Designing a nanobody against a Lachnospiraceae 8-oxo-dGTP diphosphatase

The nanobody covers a patch of helices, loops and a little strand on its target, an 8-oxo-dGTP diphosphatase from Lachnospiraceae. This surface mixes hydrophobic side chains with histidines and charged groups. Every structure and binding outcome here is computed, not measured.

Target sequence: MYVNEMTELMNICMIYDNHGNVLLQNRRKKNWAGVAFPGGHVEKGEALVPSVIREIKEETGLDIREVKLCGVKEWFRDGVRCMVFFYKTSCFSGTLQSSEEGEVFWAPIDKISEYPLAKDFEKNLELFHSEEISELFYEAGEKHILKKY

Starting binder: QVQLQESGGGLVQAGGSLRLSCAASGRTSSIAAMGWFRQAPGKEREFVAAIVRIMDYTKYVDSVKGRFTISRDNSKNTVYLEMNSLKPEDTAVYYCGAAQLYSEASLNPNAYAYWGQGTQVTVSS

Numbering runs sequentially along each chain, not by an antibody scheme. All substitutions are in the binder, and each variant is compared with its parent, the best design so far.

1. I54A and A99R change CDR2 and CDR3. Binder Ile54 rests against target Met14, Leu125, Phe128 and His129, while binder Ala99 has no lasting contact. The variant is predicted to bind better and becomes the parent. Ala54 keeps target Phe128 and His129 and hydrogen-bonds through its backbone to target Lys88, and Arg99 forms a salt bridge with target Asp110. A smaller residue may let CDR2 settle more comfortably, but either substitution could be responsible.

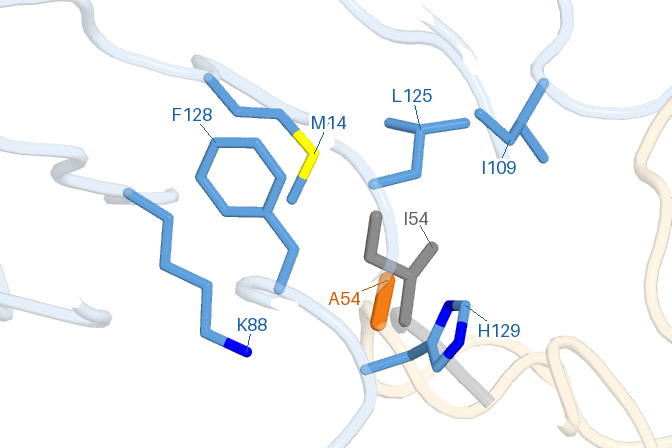
I54A near target Lys88, Phe128 and His129, with the old side chain gray, the new one orange and target residues blue. These views use one predicted model apiece and draw its polar contacts as dashes; only those that persist from model to model count as bonds in the text.

2. Y57I and S106Q replace a tyrosine lying against target His19 and Gly20 and a serine hydrogen-bonded to target Asp110. The pair is predicted to destabilize the complex. Gln106 keeps that bond, while Ile57 meets target Asn18 and Gly20 but leaves His19. A flat ring may suit this target loop better than a branched chain.

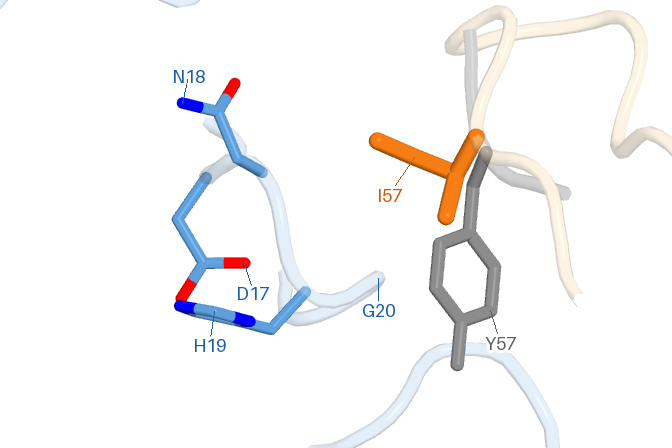
Y57I beside target Asn18, His19 and Gly20.

3. S29G and Y102R alter CDR1 and CDR3. Binder Ser29 hydrogen-bonds to target Glu126 and, through its backbone, to His129 and Glu132. Binder Tyr102 covers target Ile109, Ile112, Leu125 and His129, hydrogen-bonding to the last. Predicted binding is far worse. Gly29 loses the serine's bonds, and Arg102 trades the ring's contacts for a salt bridge with target Glu122, apparently poor compensation.

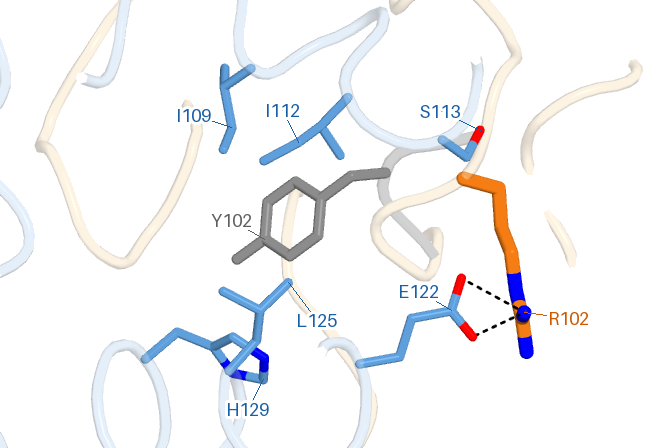
Y102R among target Ile109, Glu122, Leu125 and His129.

4. R53Y and Y57W both fall in CDR2. Binder Arg53 leans on target His129 and hydrogen-bonds to its backbone, while binder Tyr57 meets target His19 and Gly20. This variant is predicted to bind worse. Tyr53 still touches the histidine but loses the bond, and Trp57 adds target Ile109 and Asp110. The lost bond or the added bulk may outweigh the wider contact.

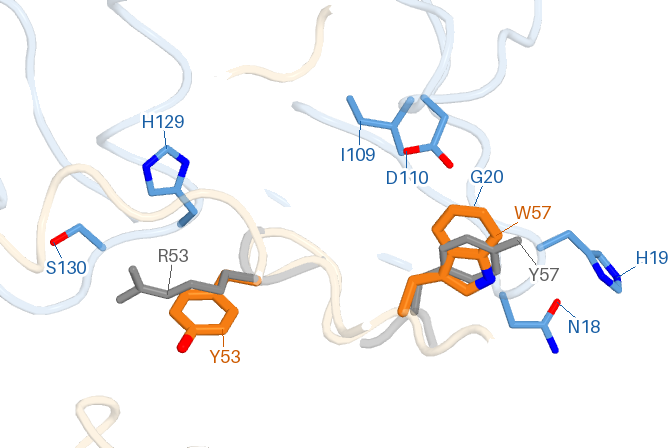
Y57W and R53Y with target His19, Gly20, Ile109 and His129.

5. S29T, D56E and S103R span all three CDRs. Binder Ser29 bonds to target Glu126, His129 and Glu132, binder Asp56 has no regular partner, and binder Ser103 grazes target Asp110 and Ser113. Together they are predicted to destabilize the complex greatly. No reliable pose emerges, so contacts cannot explain why.

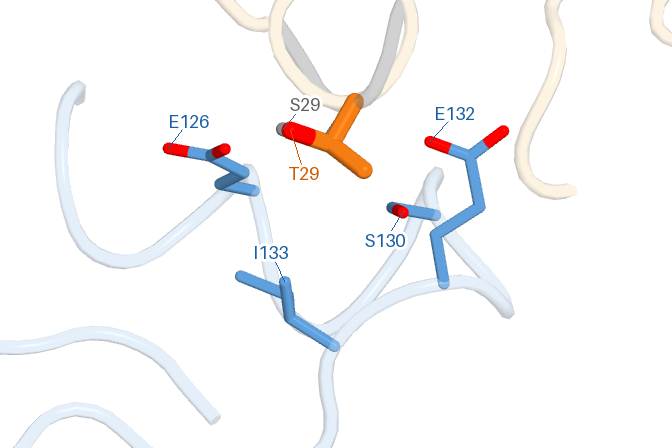
S29T, overlaid on the parent's pose, near target Glu126 and Glu132.

6. A54G removes the methyl group touching target Phe128 and His129, and Y102F removes the hydroxyl from the tyrosine bonded to that histidine. The variant is predicted to bind far worse. Gly54 retains only its bond to target Lys88, while Phe102 keeps the ring's packing without the hydrogen bond. Binder Ser29 and Arg53 also lose bonds to target His129, suggesting a general loosening around it.

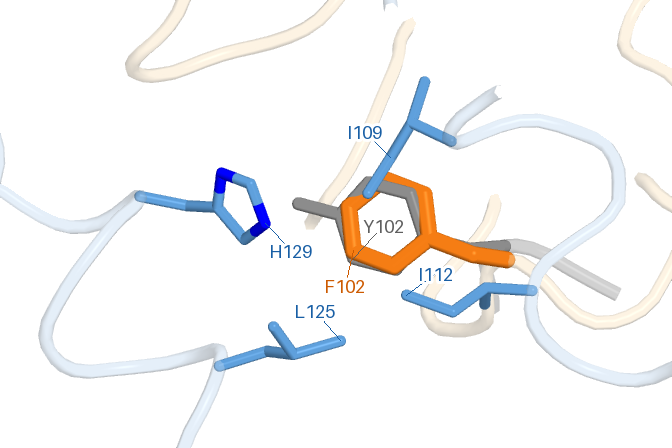
Y102F among target Ile109, Ile112, Leu125 and His129.

7. Y102F now comes with A105G, changing the tyrosine bonded to target His129 and an alanine with no persistent contact. Predicted binding is about the same. Phe102 covers target Ile109, Ile112 and Leu125 and bonds through its backbone to Ser113, while Gly105 brushes target Asp110. The hydroxyl seems dispensable, which points to A54G as the likelier problem in variant 6.

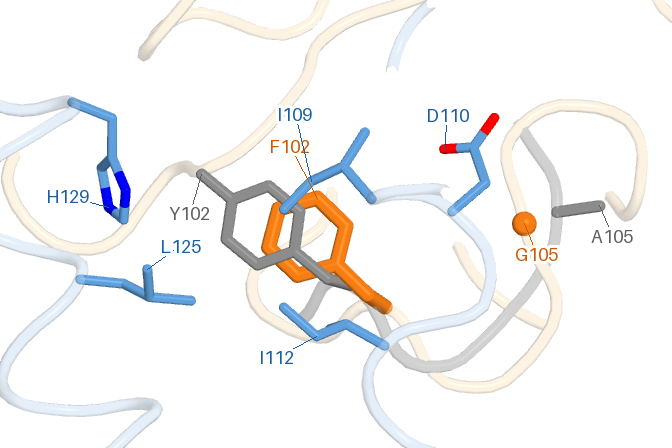
Y102F and A105G with target Ile109, Asp110, Leu125 and His129.

8. K59R and Y102L replace a lysine paired with target Asp110 and the ring spanning target Ile109, Ile112, Leu125 and His129. The complex is predicted to be about as stable as before. Arg59 preserves the salt bridge, and Leu102 touches only target Ile109. An aromatic ring at binder position 102 thus appears optional.

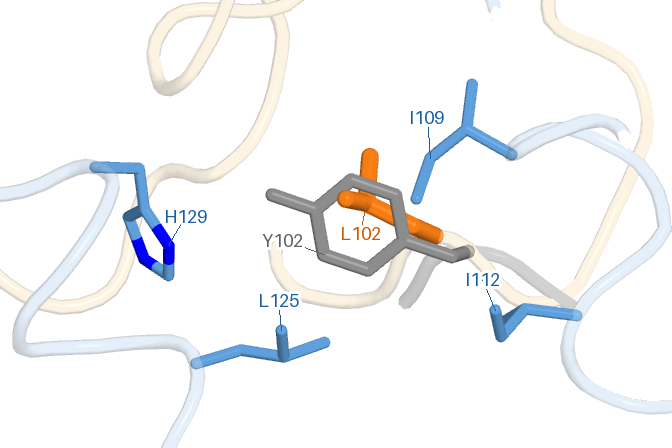
Y102L near target Ile109, Ile112, Leu125 and His129.

9. I31L, Y102A and A105S come together. Binder Ile31 bonds through its backbone to target His129, Tyr102 covers the hydrophobic patch around target Ile109, and binder Ala105 lacks a steady partner. The result is predicted to bind worse. Leu31 keeps the bond, but Ala102 and Ser105 only skim the target. Alanine may be too small for the patch, though its effect is not isolated.

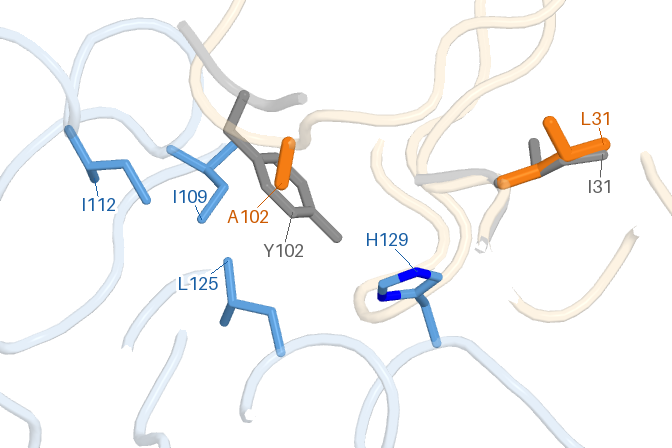
Y102A and I31L with target Ile109, Leu125 and His129.

10. S103H and A105L enlarge a serine that grazes target Asp110 and Ser113 and an alanine without lasting contact. They are predicted to destabilize the complex. Neither new residue engages the target consistently, and binder Ser106 loses its hydrogen bond to target Asp110, perhaps because the bulk shifts CDR3.

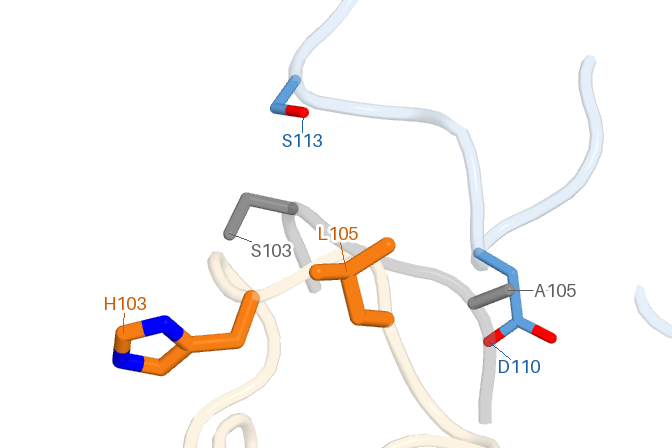
S103H and A105L near target Asp110 and Ser113.

11. A32I and R99L replace an alanine just reaching target His129 and the arginine paired with target Asp110. Binding is predicted to be far worse. Ile32 presses on the histidine, and Leu99 loses the salt bridge. Binder Arg53 no longer packs against target His129, nor does binder Tyr102 bond to it. Crowding there, the lost charge, or both could be responsible.

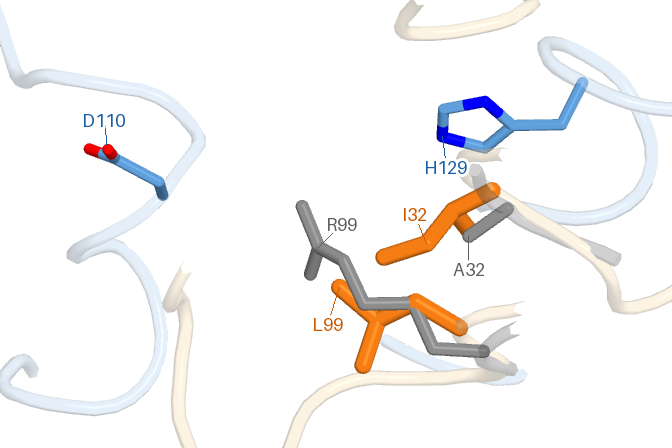
A32I and R99L with target Asp110 and His129.

12. S29G, Y57F and Y102R alter the serine bonded to target Glu126, the ring on target His19 and Gly20, and the ring on the hydrophobic patch. This combination is predicted to bind far worse. Phe57 keeps its contacts, but Gly29 loses its bonds and Arg102 again turns to target Glu122. The resemblance to variant 3 implicates the shared substitutions without separating them.

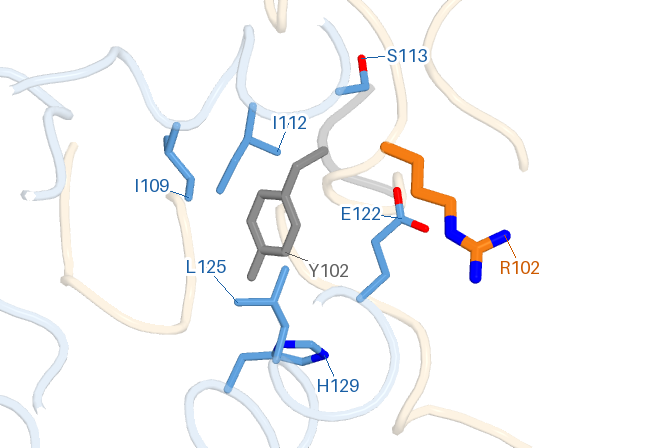
Y102R with target Ile109, Ser113, Glu122 and His129.

13. V52I and M55I change a valine at the fringe of target Ile109 and Asp110 and a methionine against target Tyr16, Gly20 and Ile109. The pair is predicted to stabilize the complex and is carried forward. Ile52 now packs against target Ile109, Ile55 adds target Met14 to the methionine's contacts, and binder Tyr57 reaches target Asn18. The isoleucines probably fill this largely nonpolar surface more snugly.

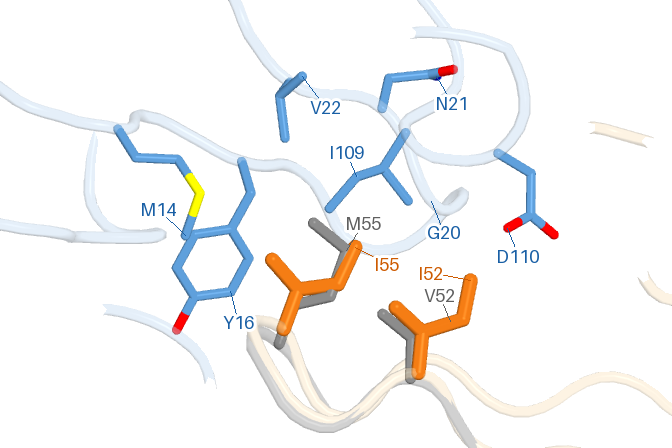
M55I and V52I among target Met14, Tyr16, Gly20 and Ile109.

14. T28D and Y102H replace a threonine hydrogen-bonded to target Glu132 and the tyrosine on the hydrophobic patch. Predicted binding is essentially unchanged. Asp28 disengages, and His102 gives up the packing but bonds through its backbone to target Ser113. New contacts elsewhere may compensate, including a salt bridge from binder Arg53 to target Glu132.

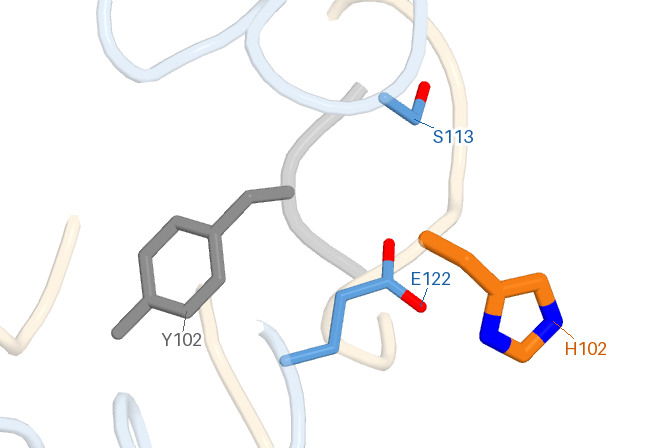
Y102H near target Ser113 and Glu122, with the parent overlaid on the variant's pose.

15. R53K, R99I and S103K are combined. Binder Arg53 touches target His129 and bonds to its backbone, while binder Arg99 and Ser103 hold target Asp110 by a salt bridge and a backbone-to-backbone hydrogen bond, respectively. The variant is predicted to bind better and becomes the parent. Lys53 keeps only the packing, Ile99 has no lasting contact, and the Lys103 backbone bonds to target Ser113. Binder Ile52 and Tyr102 now lean on target Asp110, but several bonds to target His129 disappear, so the contacts do not clearly explain the gain.

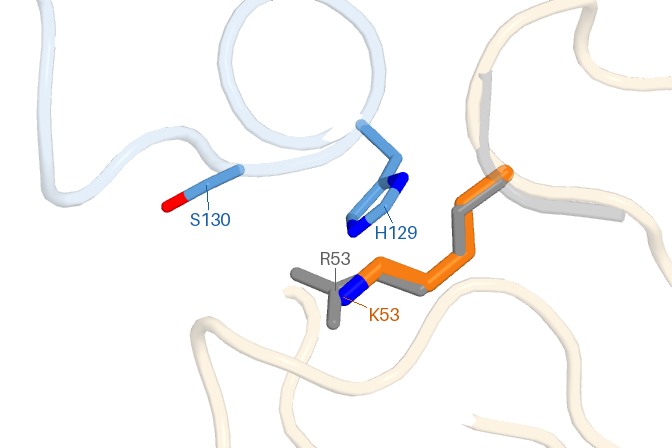
R53K beside target His129 and Ser130.

16. A54I and A105V enlarge two alanines. Binder Ala54 touches target Phe128 and His129 and bonds to Lys88, and binder Ala105 rests on target Lys111. The pair is predicted to destabilize the complex greatly. Val105 keeps its contact, while Ile54 adds target Met14, Ile109 and Leu125 but loses the backbone bond, and binder Ala32 and Lys53 lose their packing on target His129. Together with variant 1, this suggests that isoleucine here props the loop out of position.

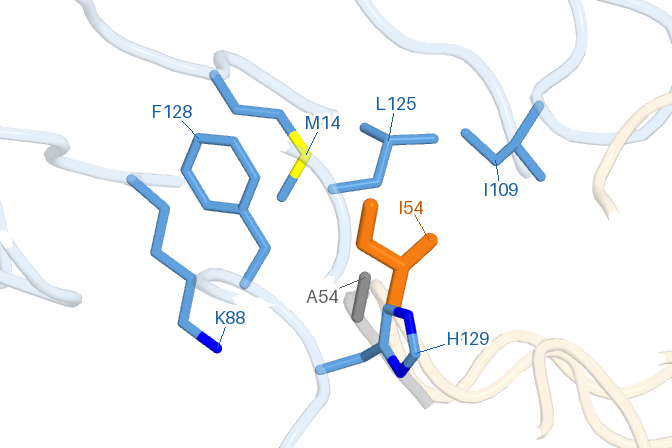
A54I among target Met14, Lys88, Leu125, Phe128 and His129.

The best design is variant 15, which is predicted to bind far better than the start and has a confidently modelled interface. It carries V52I, R53K, I54A, M55I, A99I and S103K.

Final binder: QVQLQESGGGLVQAGGSLRLSCAASGRTSSIAAMGWFRQAPGKEREFVAAIIKAIDYTKYVDSVKGRFTISRDNSKNTVYLEMNSLKPEDTAVYYCGAIQLYKEASLNPNAYAYWGQGTQVTVSS

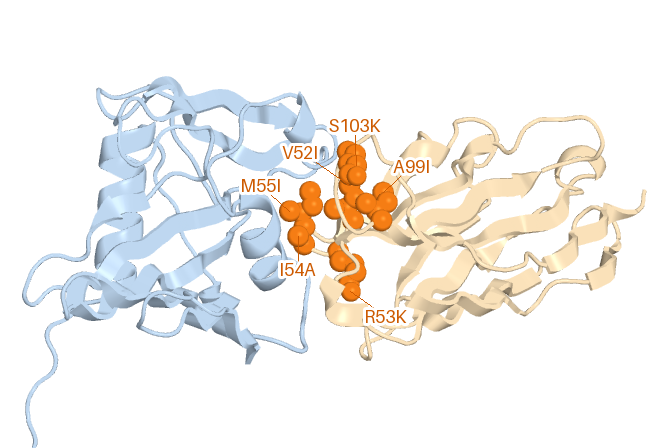
The final complex, with the target pale blue, the binder pale orange and side chains that differ from the start as orange spheres.

The predictions favor a closely fitted CDR2: isoleucines at binder positions 52 and 55 around target Ile109, tyrosine at 57 against target His19, and alanine at 54, which touches target Phe128 and His129 while its backbone reaches Lys88. Binder position 102 appears to prefer a sizeable, uncharged side chain, with tyrosine, phenylalanine, leucine and histidine all tolerated.

Polar contacts complete the modelled interface. Binder Ser29 bonds to target Glu126, while binder Ser106 and a lysine or arginine at 59 hold target Asp110. A further positive charge at binder position 99 is not essential.

The predictions disfavor variants that replace binder Ser29 or carry glycine or isoleucine at 54, isoleucine at 32, isoleucine or tryptophan at 57, or alanine or arginine at 102. Since no substitution is tried alone, each of these preferences remains an inference.